# A two-helix minibinder against Mini-ribonuclease 3

The site on Mini-ribonuclease 3 from Negativicutes is a largely helical surface where leucines, valines and aromatic rings lie among charged side chains. A binder must cover the greasy parts without stranding the charges, and ours is a strongly acidic, 76-residue protein with two helices to do it. All structures here are computed, and every change in binding reflects a model's assessment of the interface rather than a measurement.

Target: MEKDLIKTLSPLVLAHVGDAYFSLYVRTRLLQVTHNITHLHDLSAKIVSAPAQAKTYHAIENFLTDDERDTFRRGRNAKSHAPRNATITEYHASTGFEALLGDLFLRKDFTRLDEICELAFKEALTWKI

Starting binder: MDDDDEDEEILIEIVKELIEEELEAFEEFYDKYFGDDDDDDDDDAEIFDKLFDQVKEDMVDPALSLLLEILKERKS

Folding the sequences together gives this model.
Amino acid sequence: MEKDLIKTLSPLVLAHVGDAYFSLYVRTRLLQVTHNITHLHDLSAKIVSAPAQAKTYHAIENFLTDDERDTFRRGRNAKSHAPRNATITEYHASTGFEALLGDLFLRKDFTRLDEICELAFKEALTWKI
Amino acid sequence: MDDDDEDEEILIEIVKELIEEELEAFEEFYDKYFGDDDDDDDDDAEIFDKLFDQVKEDMVDPALSLLLEILKERKS
Repeated sequence: MEKDLIKTLSPLVLAHVGDAYFSLYVRTRLLQVTHNITHLHDLSAKIVSAPAQAKTYHAIENFLTDDERDTFRRGRNAKSHAPRNATITEYHASTGFEALLGDLFLRKDFTRLDEICELAFKEALTWKI
Repeated sequence: MDDDDEDEEILIEIVKELIEEELEAFEEFYDKYFGDDDDDDDDDAEIFDKLFDQVKEDMVDPALSLLLEILKERKS
């Protein structure tokens, strides 16, 4: 998608695209690192949750560029309703993280998109029991 | 060995269904963020078509291809 058109999209649109991409990324990566089917569903759900995404973003934000952190802030500052299982702060941060991923995806910067997703995935794995 | 193959096929089917659910949710997303506007929805529909096409081409189809490749590597 063209950069000028992407800038006209709501950050919540970007976040929805990023949500879908990260969900697929995590599930695919888990297939590469584990055969345990009974835990795959629960582990993927934990990694893609708003609390986990918020924590992950804060752990990796120093590896991001200023432009990427600006995109995060656009999504974090977008007004939306928090889900029942996350604080409003966690939900806003997760929306920011997903907006960053959606922006990279629509720009077709798949190399950077996958780098960030891998950093987030590996960070989230350090917290599982 | 046959039990391991069946478990992997079941897991793939679950991931495929999750991908399909994400695509269905994406279509419903259109009504939430574009469908509440006034009668000037022609530009929104064109934007949604571009967005949906890119999600299918650059996200869903490659993910399915990668899933199949991962499973072949595990069996080899």

Each round mutates the parent, the best binder so far. Mutated positions always belong to the binder.

## The hydrophobic middle

Round 1 is Phe26→Leu/Leu51→Ile/Pro62→Leu. Phe26 lies against the target's His16 and Val17, Leu51 against its Met1 and Leu106, and Pro62 has no steady partner. The trio is predicted to favor binding strongly and becomes the parent. The pose shifts: Leu62 meets the target's Tyr21, Phe105 and Phe110, Leu26 keeps the old partners, and Ile51 makes only glancing contact. Binder Glu21 and Glu22 now pair with target Arg27. Covering the aromatic patch probably helps, as might removing a helical proline, though no mutation is isolated.

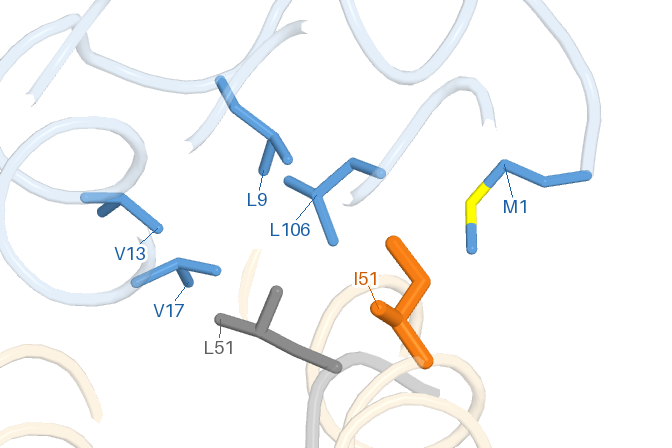
Leu51→Ile near target Met1, Leu9 and Leu106, with the old side chain gray, the new one orange and target residues blue. In every panel, a dashed line is a polar contact in that particular model; only those that persist from model to model count as bonds in the text.

Round 2, Lys50→Leu/Met59→Leu/Leu66→Thr, changes an unengaged lysine, a methionine spanning target Val17, Ala20, Tyr21 and Phe105, and a leucine on target Tyr25, Thr28 and Arg29. Modeling suggests that affinity is retained, and the parent stays. Leu50 finds no partner, Leu59 touches target Leu24 and Phe105, and Thr66 lets go of Tyr25, so some repacking seems tolerable.

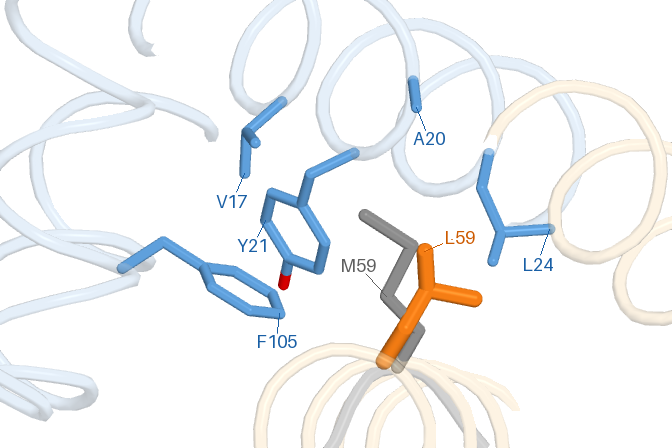
Met59→Leu amid target Val17, Ala20, Tyr21, Leu24 and Phe105.

Round 3 brings Leu11→Met/Ile47→Leu/Glu69→Arg. Leu11 rests on the target's Leu31 and His35, Ile47 on its Leu5, and Glu69 is unpaired. The predicted consequence for complex formation is a gain, and this becomes the parent. Met11 keeps the same partners, Leu47 adds target Leu9, and Arg69 forms a salt bridge with target Asp114, despite nearby Arg29. Trading an acid for a base beside that aspartate plausibly contributes.

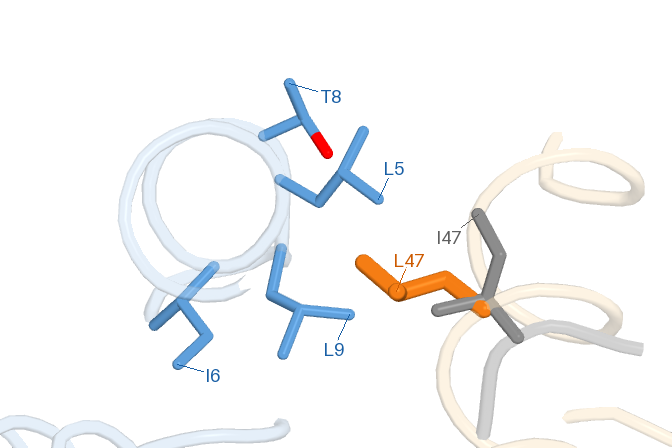
Ile47→Leu beside target Leu5 and Leu9.

Round 4 tries Asp7→Tyr/Met59→Phe/Arg69→Tyr, where the parent touches the target at His35, around Tyr21 and at Asp114, respectively. These are predicted to disfavor binding and are dropped. Tyr7 hydrogen-bonds to His35 and Phe59 keeps methionine's partners, but Tyr69 contacts nothing steadily. The lost salt bridge or the rigid ring at 59 could be responsible.

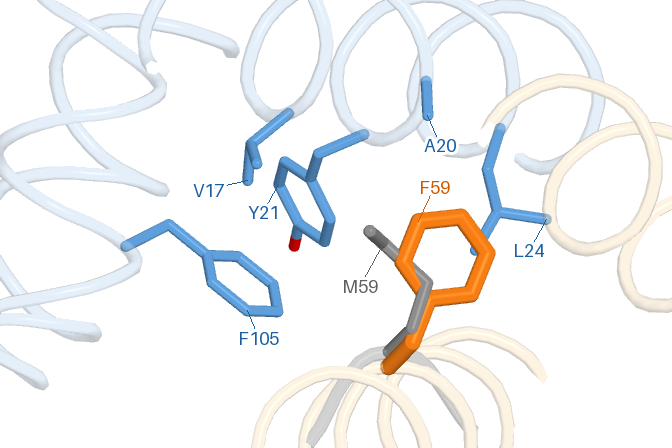
Met59→Phe among target Ala20, Tyr21, Leu24 and Phe105.

In round 5, Met11→His/Leu26→Ala/Leu62→Ile alters residues that cover target Leu31 and His35, graze His16, and fill the aromatic patch, respectively. Modeling suggests a large loss of affinity, so the parent stands. No reliable pose emerges, leaving only a guess that disturbing several hydrophobic positions at once is too much.

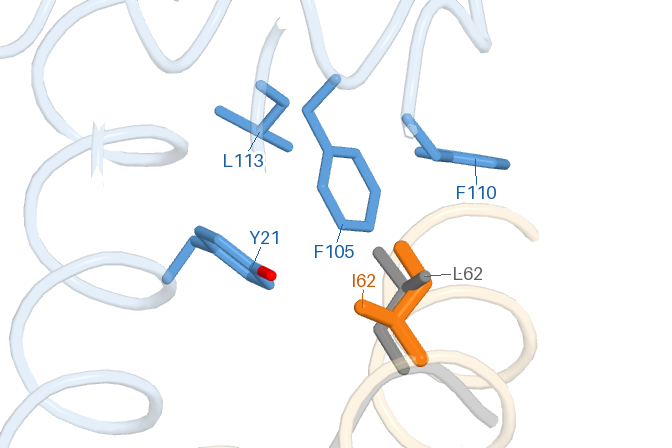
Leu62→Ile by target Tyr21, Phe105 and Phe110.

Round 6 is Leu47→Glu/Val55→Ala/Asp58→Ala. Leu47 covers target Leu5 and Leu9, Val55 touches Phe105, and Asp58 lies on Phe105 and Phe110 while pairing with Lys108. The computed consequence is no real difference, and the parent remains. Both alanines keep their aromatic neighbors and Glu47 still reaches Leu5. The Lys108 salt bridge looks dispensable, perhaps because binder Gln54 hydrogen-bonds there instead.

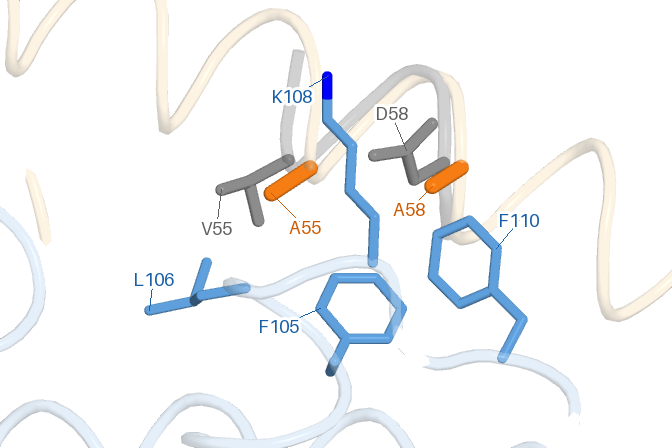
Asp58→Ala/Val55→Ala near target Phe105, Lys108 and Phe110.

Round 7, Ile19→Trp/Leu26→His/Arg69→His, replaces contacts with target Leu24, His16 and Asp114, respectively. It is predicted to disfavor binding severely and is discarded. The model cannot place the binder confidently, so crowding by tryptophan is only one possibility. Both rounds that replace Leu26 end this way.

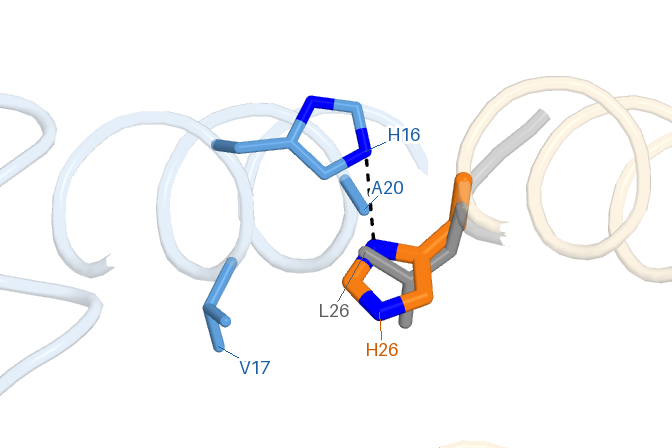
Leu26→His facing target His16, Val17 and Ala20.

## The flanks around target Arg29 and Val13

Round 8 makes Tyr30→Leu/Ile70→Val/Arg74→Lys. Tyr30 is unengaged, Ile70 sits on target Thr28, Arg29 and Gln32, and Arg74 brushes His35. Modeling suggests that the binder gains affinity, making this the parent. Leu30 grazes target Val13, while Val70 and Lys74 keep their predecessors' partners. Elsewhere, binder Leu18, Leu26 and Tyr33 pick up target Leu24, His16 and Ser10, so the benefit may be indirect, from better seating of helix 1.

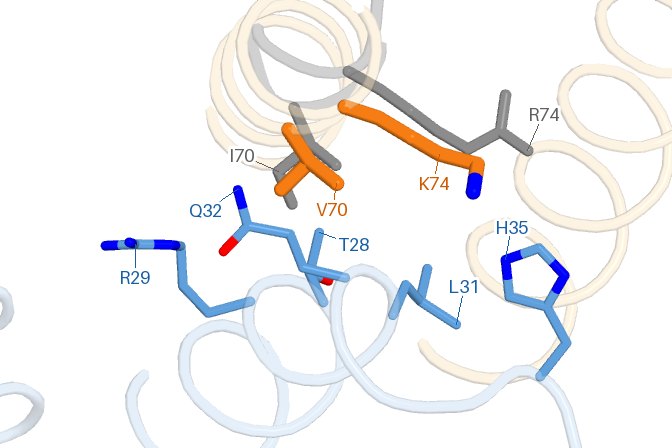
Ile70→Val/Arg74→Lys beside target Thr28, Arg29, Gln32 and His35.

Round 9 is Tyr33→Phe/Leu66→Ile/Arg69→Ile. Tyr33 touches target Ser10 and Val13, Leu66 covers Tyr25, Thr28 and Arg29, and Arg69 bonds to Tyr25 and Asp114. The predicted effect on complex formation is negligible, so the parent holds. Phe33 keeps its partners, Ile66 adds target Tyr21, and Ile69 merely skims Arg29. The salt bridge is apparently not essential, perhaps offset by extra packing and relief of repulsion from Arg29.

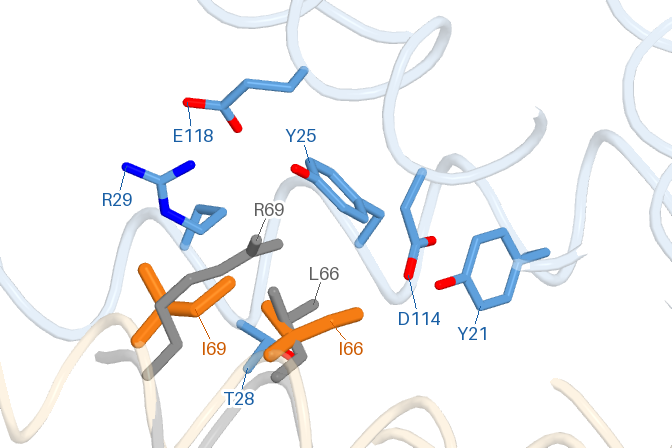
Leu66→Ile/Arg69→Ile near target Tyr21, Tyr25, Arg29 and Asp114.

In round 10, Ile10→Trp/Phe29→Val/Leu66→Phe changes a light touch on target His35, a ring across Leu12, Val13 and His16, and the leucine beside Tyr25. The combination is expected to disfavor binding and is rejected. Trp10 spreads over target Leu31, His35 and Ile37, but Val29 retains only His16 and Phe66 loses Arg29. The ring at 66 may fit poorly, or valine may cover too little.

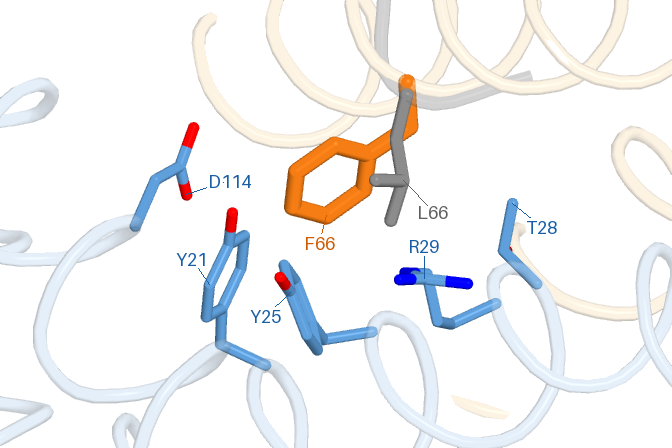
Leu66→Phe against target Tyr25, Thr28 and Arg29.

## Around target Arg27

Round 11 tests Ile10→Leu/Leu18→Gln/Lys74→Arg. Ile10 and Lys74 skim target His35, and Leu18 lies on Leu24 and Arg27. Modeled affinity is retained, and the parent is kept. Leu10 reaches target Ile37, Arg74 stays marginal, and Gln18 preserves leucine's contacts, suggesting that this spot beside an arginine accepts a polar group.

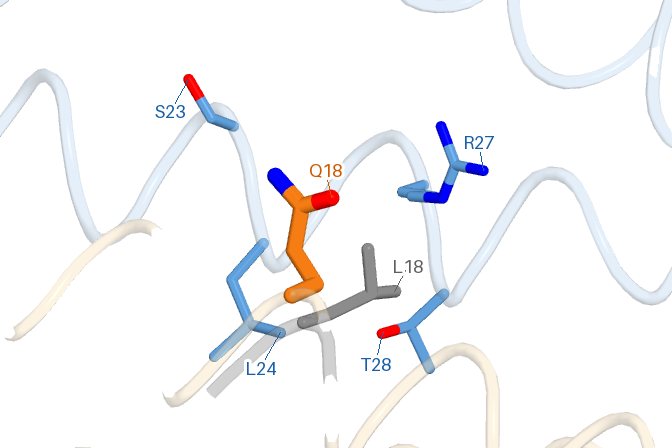
Leu18→Gln next to target Leu24 and Arg27.

Round 12 is Glu22→Leu/Phe29→His/Tyr33→Ile. Glu22 touches target Ala20 and pairs with Arg27, while the two rings flank Val13. The computed consequence is little difference, leaving the parent in place. Leu22 moves onto target Ser23 and Leu24, and His29 keeps only His16. Ile33 covers Leu12 and Val13, which may compensate for the missing phenylalanine.

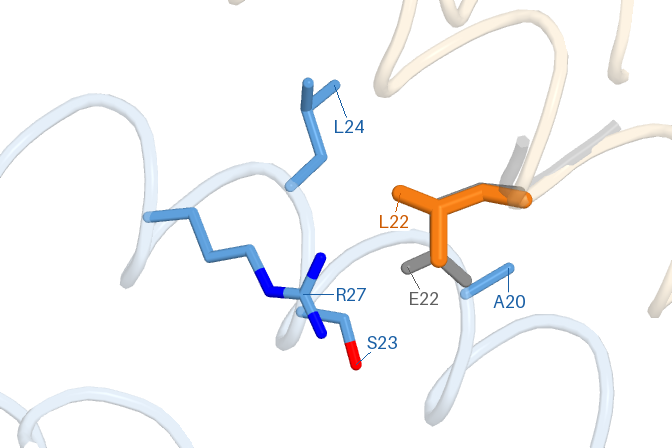
Glu22→Leu near target Ala20, Ser23, Leu24 and Arg27.

Round 13, Glu22→Lys/Asp58→Asn/Arg69→Met, alters the partners of target Arg27, Lys108 and Asp114. It is predicted to disfavor binding and is set aside. Lys22, Asn58 and Met69 all still touch the target, Asn58 through a hydrogen bond to the Phe105 backbone, but their salt bridges vanish, as does binder Glu21's. Losses tolerated separately may add up, and lysine near Arg27 probably hurts.

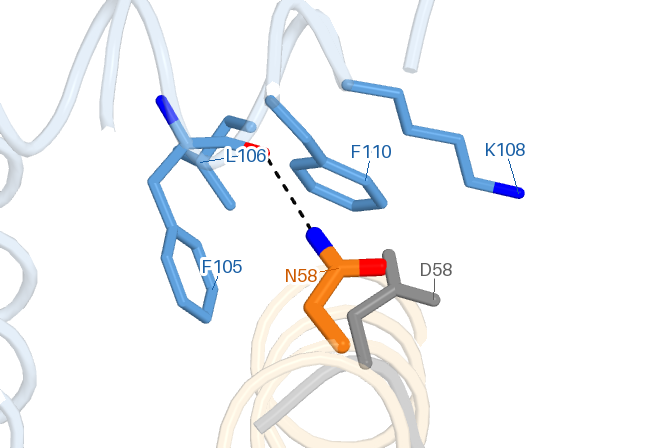
Asp58→Asn by target Phe105, Lys108 and Phe110.

Round 14 applies Ile10→Ser/Glu22→Ile/Ile51→Val to residues beside target His35, Arg27, and Met1 and Leu9, respectively. Modeling suggests lost affinity, and the parent survives. Ser10 disengages, Ile22 swaps the salt bridge for packing on target Ser23 and Leu24, and Val51 keeps its partners. Since leucine was tolerated at 22, charge alone is an unlikely explanation; binder Lys50 slipping off target Met1 and Leu5 may matter.

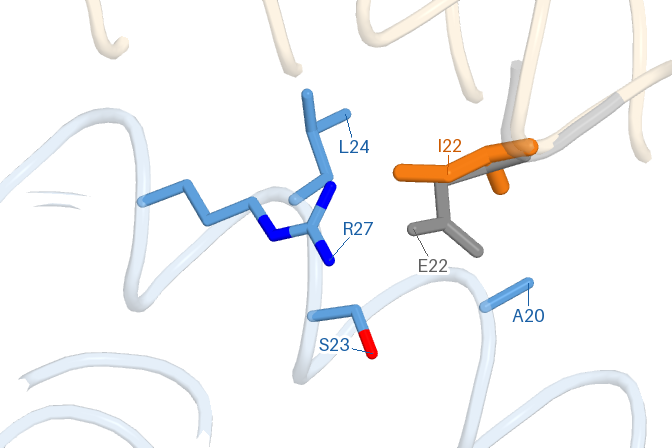
Glu22→Ile beside target Ala20, Ser23, Leu24 and Arg27.

## The aromatic patch and its rim

Round 15 is Glu22→Tyr/Phe29→Thr/Leu62→Tyr, replacing the Arg27 partner, the ring over target Leu12, Val13 and His16, and the leucine in the aromatic patch. The predicted consequence for the complex is a large loss, so none is kept. Tyr22 hydrogen-bonds to Arg27 and Tyr62 to target Tyr21 and Asp114, but Tyr62 loses Phe105 and Thr29 holds only His16. New hydrogen bonds seem a poor trade for nonpolar coverage.

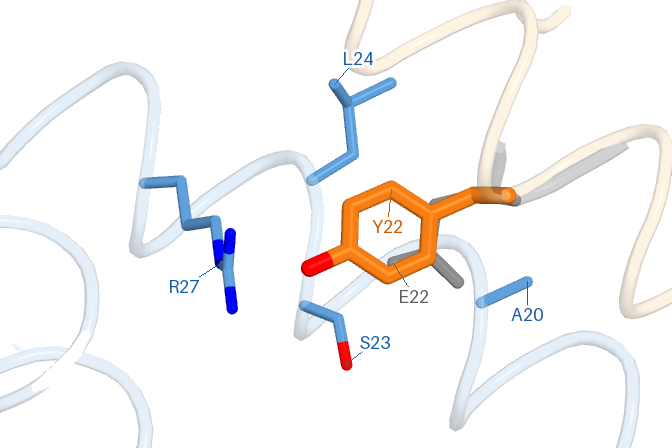
Glu22→Tyr near target Ser23, Leu24 and Arg27.

Round 16, Tyr33→Gln/Leu62→Asn/Arg69→Lys, changes contacts with target Ser10 and Val13, the aromatic patch, and Tyr25 and Asp114, respectively. These mutations are expected to disfavor binding and are not adopted. Gln33 only grazes Val13, Asn62 loses Phe105, and Lys69 finds no steady partner. Amides probably suit these greasy surfaces poorly.

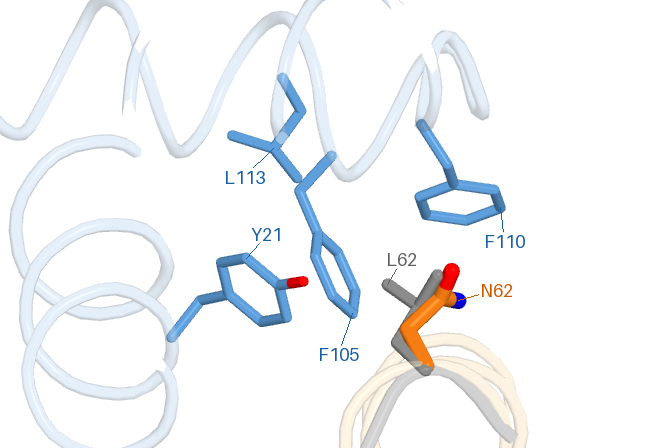
Leu62→Asn among target Tyr21, Phe105 and Phe110.

Round 17 is Met11→Phe/Gln54→Arg/Met59→Ile. Met11 covers target Leu31 and His35, Gln54 hydrogen-bonds to the Met1 and Leu106 backbone, and Met59 spans Ala20, Tyr21 and Leu24. Modeling suggests a loss of affinity, and the parent stays. Phe11 keeps its partners, and Arg54 keeps the hydrogen bonds but puts a positive charge beside target Lys108. Ile59 retains only Leu24, though leucine's similar retreat was tolerated, so repulsion may share the blame.

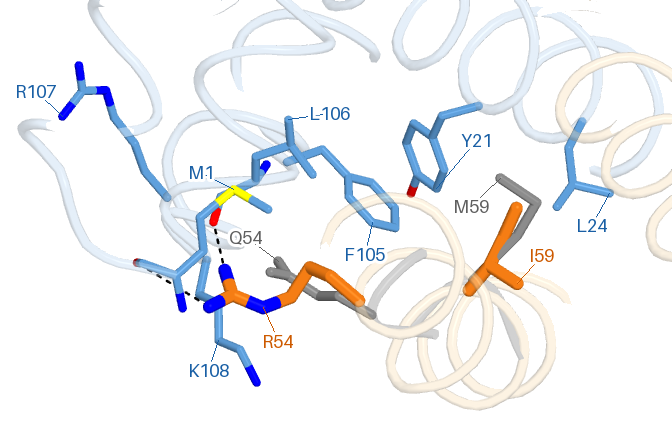
Gln54→Arg/Met59→Ile near target Met1, Tyr21, Leu24, Leu106 and Lys108.

## What the target wants

The best design is the round 8 parent, carrying the mutations of rounds 1, 3 and 8. It has a confidently modeled interface and is predicted to bind far better than the start.

Its sequence: MDDDDEDEEIMIEIVKELIEEELEALEEFLDKYFGDDDDDDDDDAELFDKIFDQVKEDMVDLALSLLLRVLKEKKS

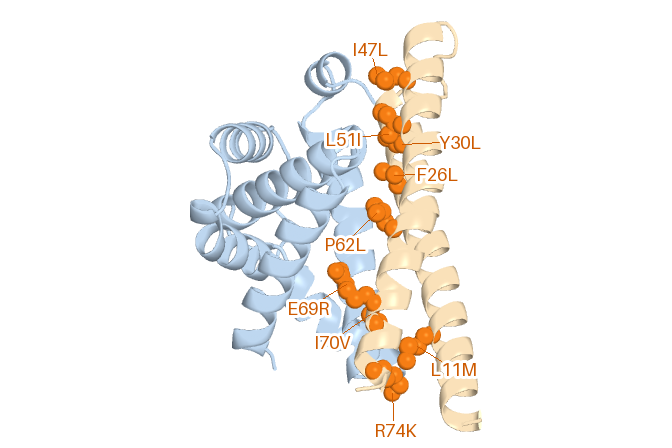
The whole complex, with the target pale blue, the binder pale orange and side chains that differ from the start as orange spheres.

The predictions favor an aliphatic center, although every inference comes from grouped mutations. Binder position 62 wants leucine against target Tyr21, Phe105 and Phe110, since variants with isoleucine, tyrosine or asparagine all fare worse. Leucine at 26 and methionine or leucine at 59 complete the center. Target Leu12 and Val13 want nonpolar cover from binder Phe29 or a neighbor at 33, while Met11, Leu47, Ile51, Leu66 and Val70 extend the packing outward.

Around the rim, the models favor complementary charges: binder Glu21 and Glu22 at target Arg27, Asp58 at Lys108, and Arg69 at Asp114. Each pairing can be lost in some setting, but preferably not all together. Avoid positive charges at binder positions 22 and 54, aromatic rings at 59, 62 and 66, and hydrogen bonds bought at the cost of hydrophobic packing.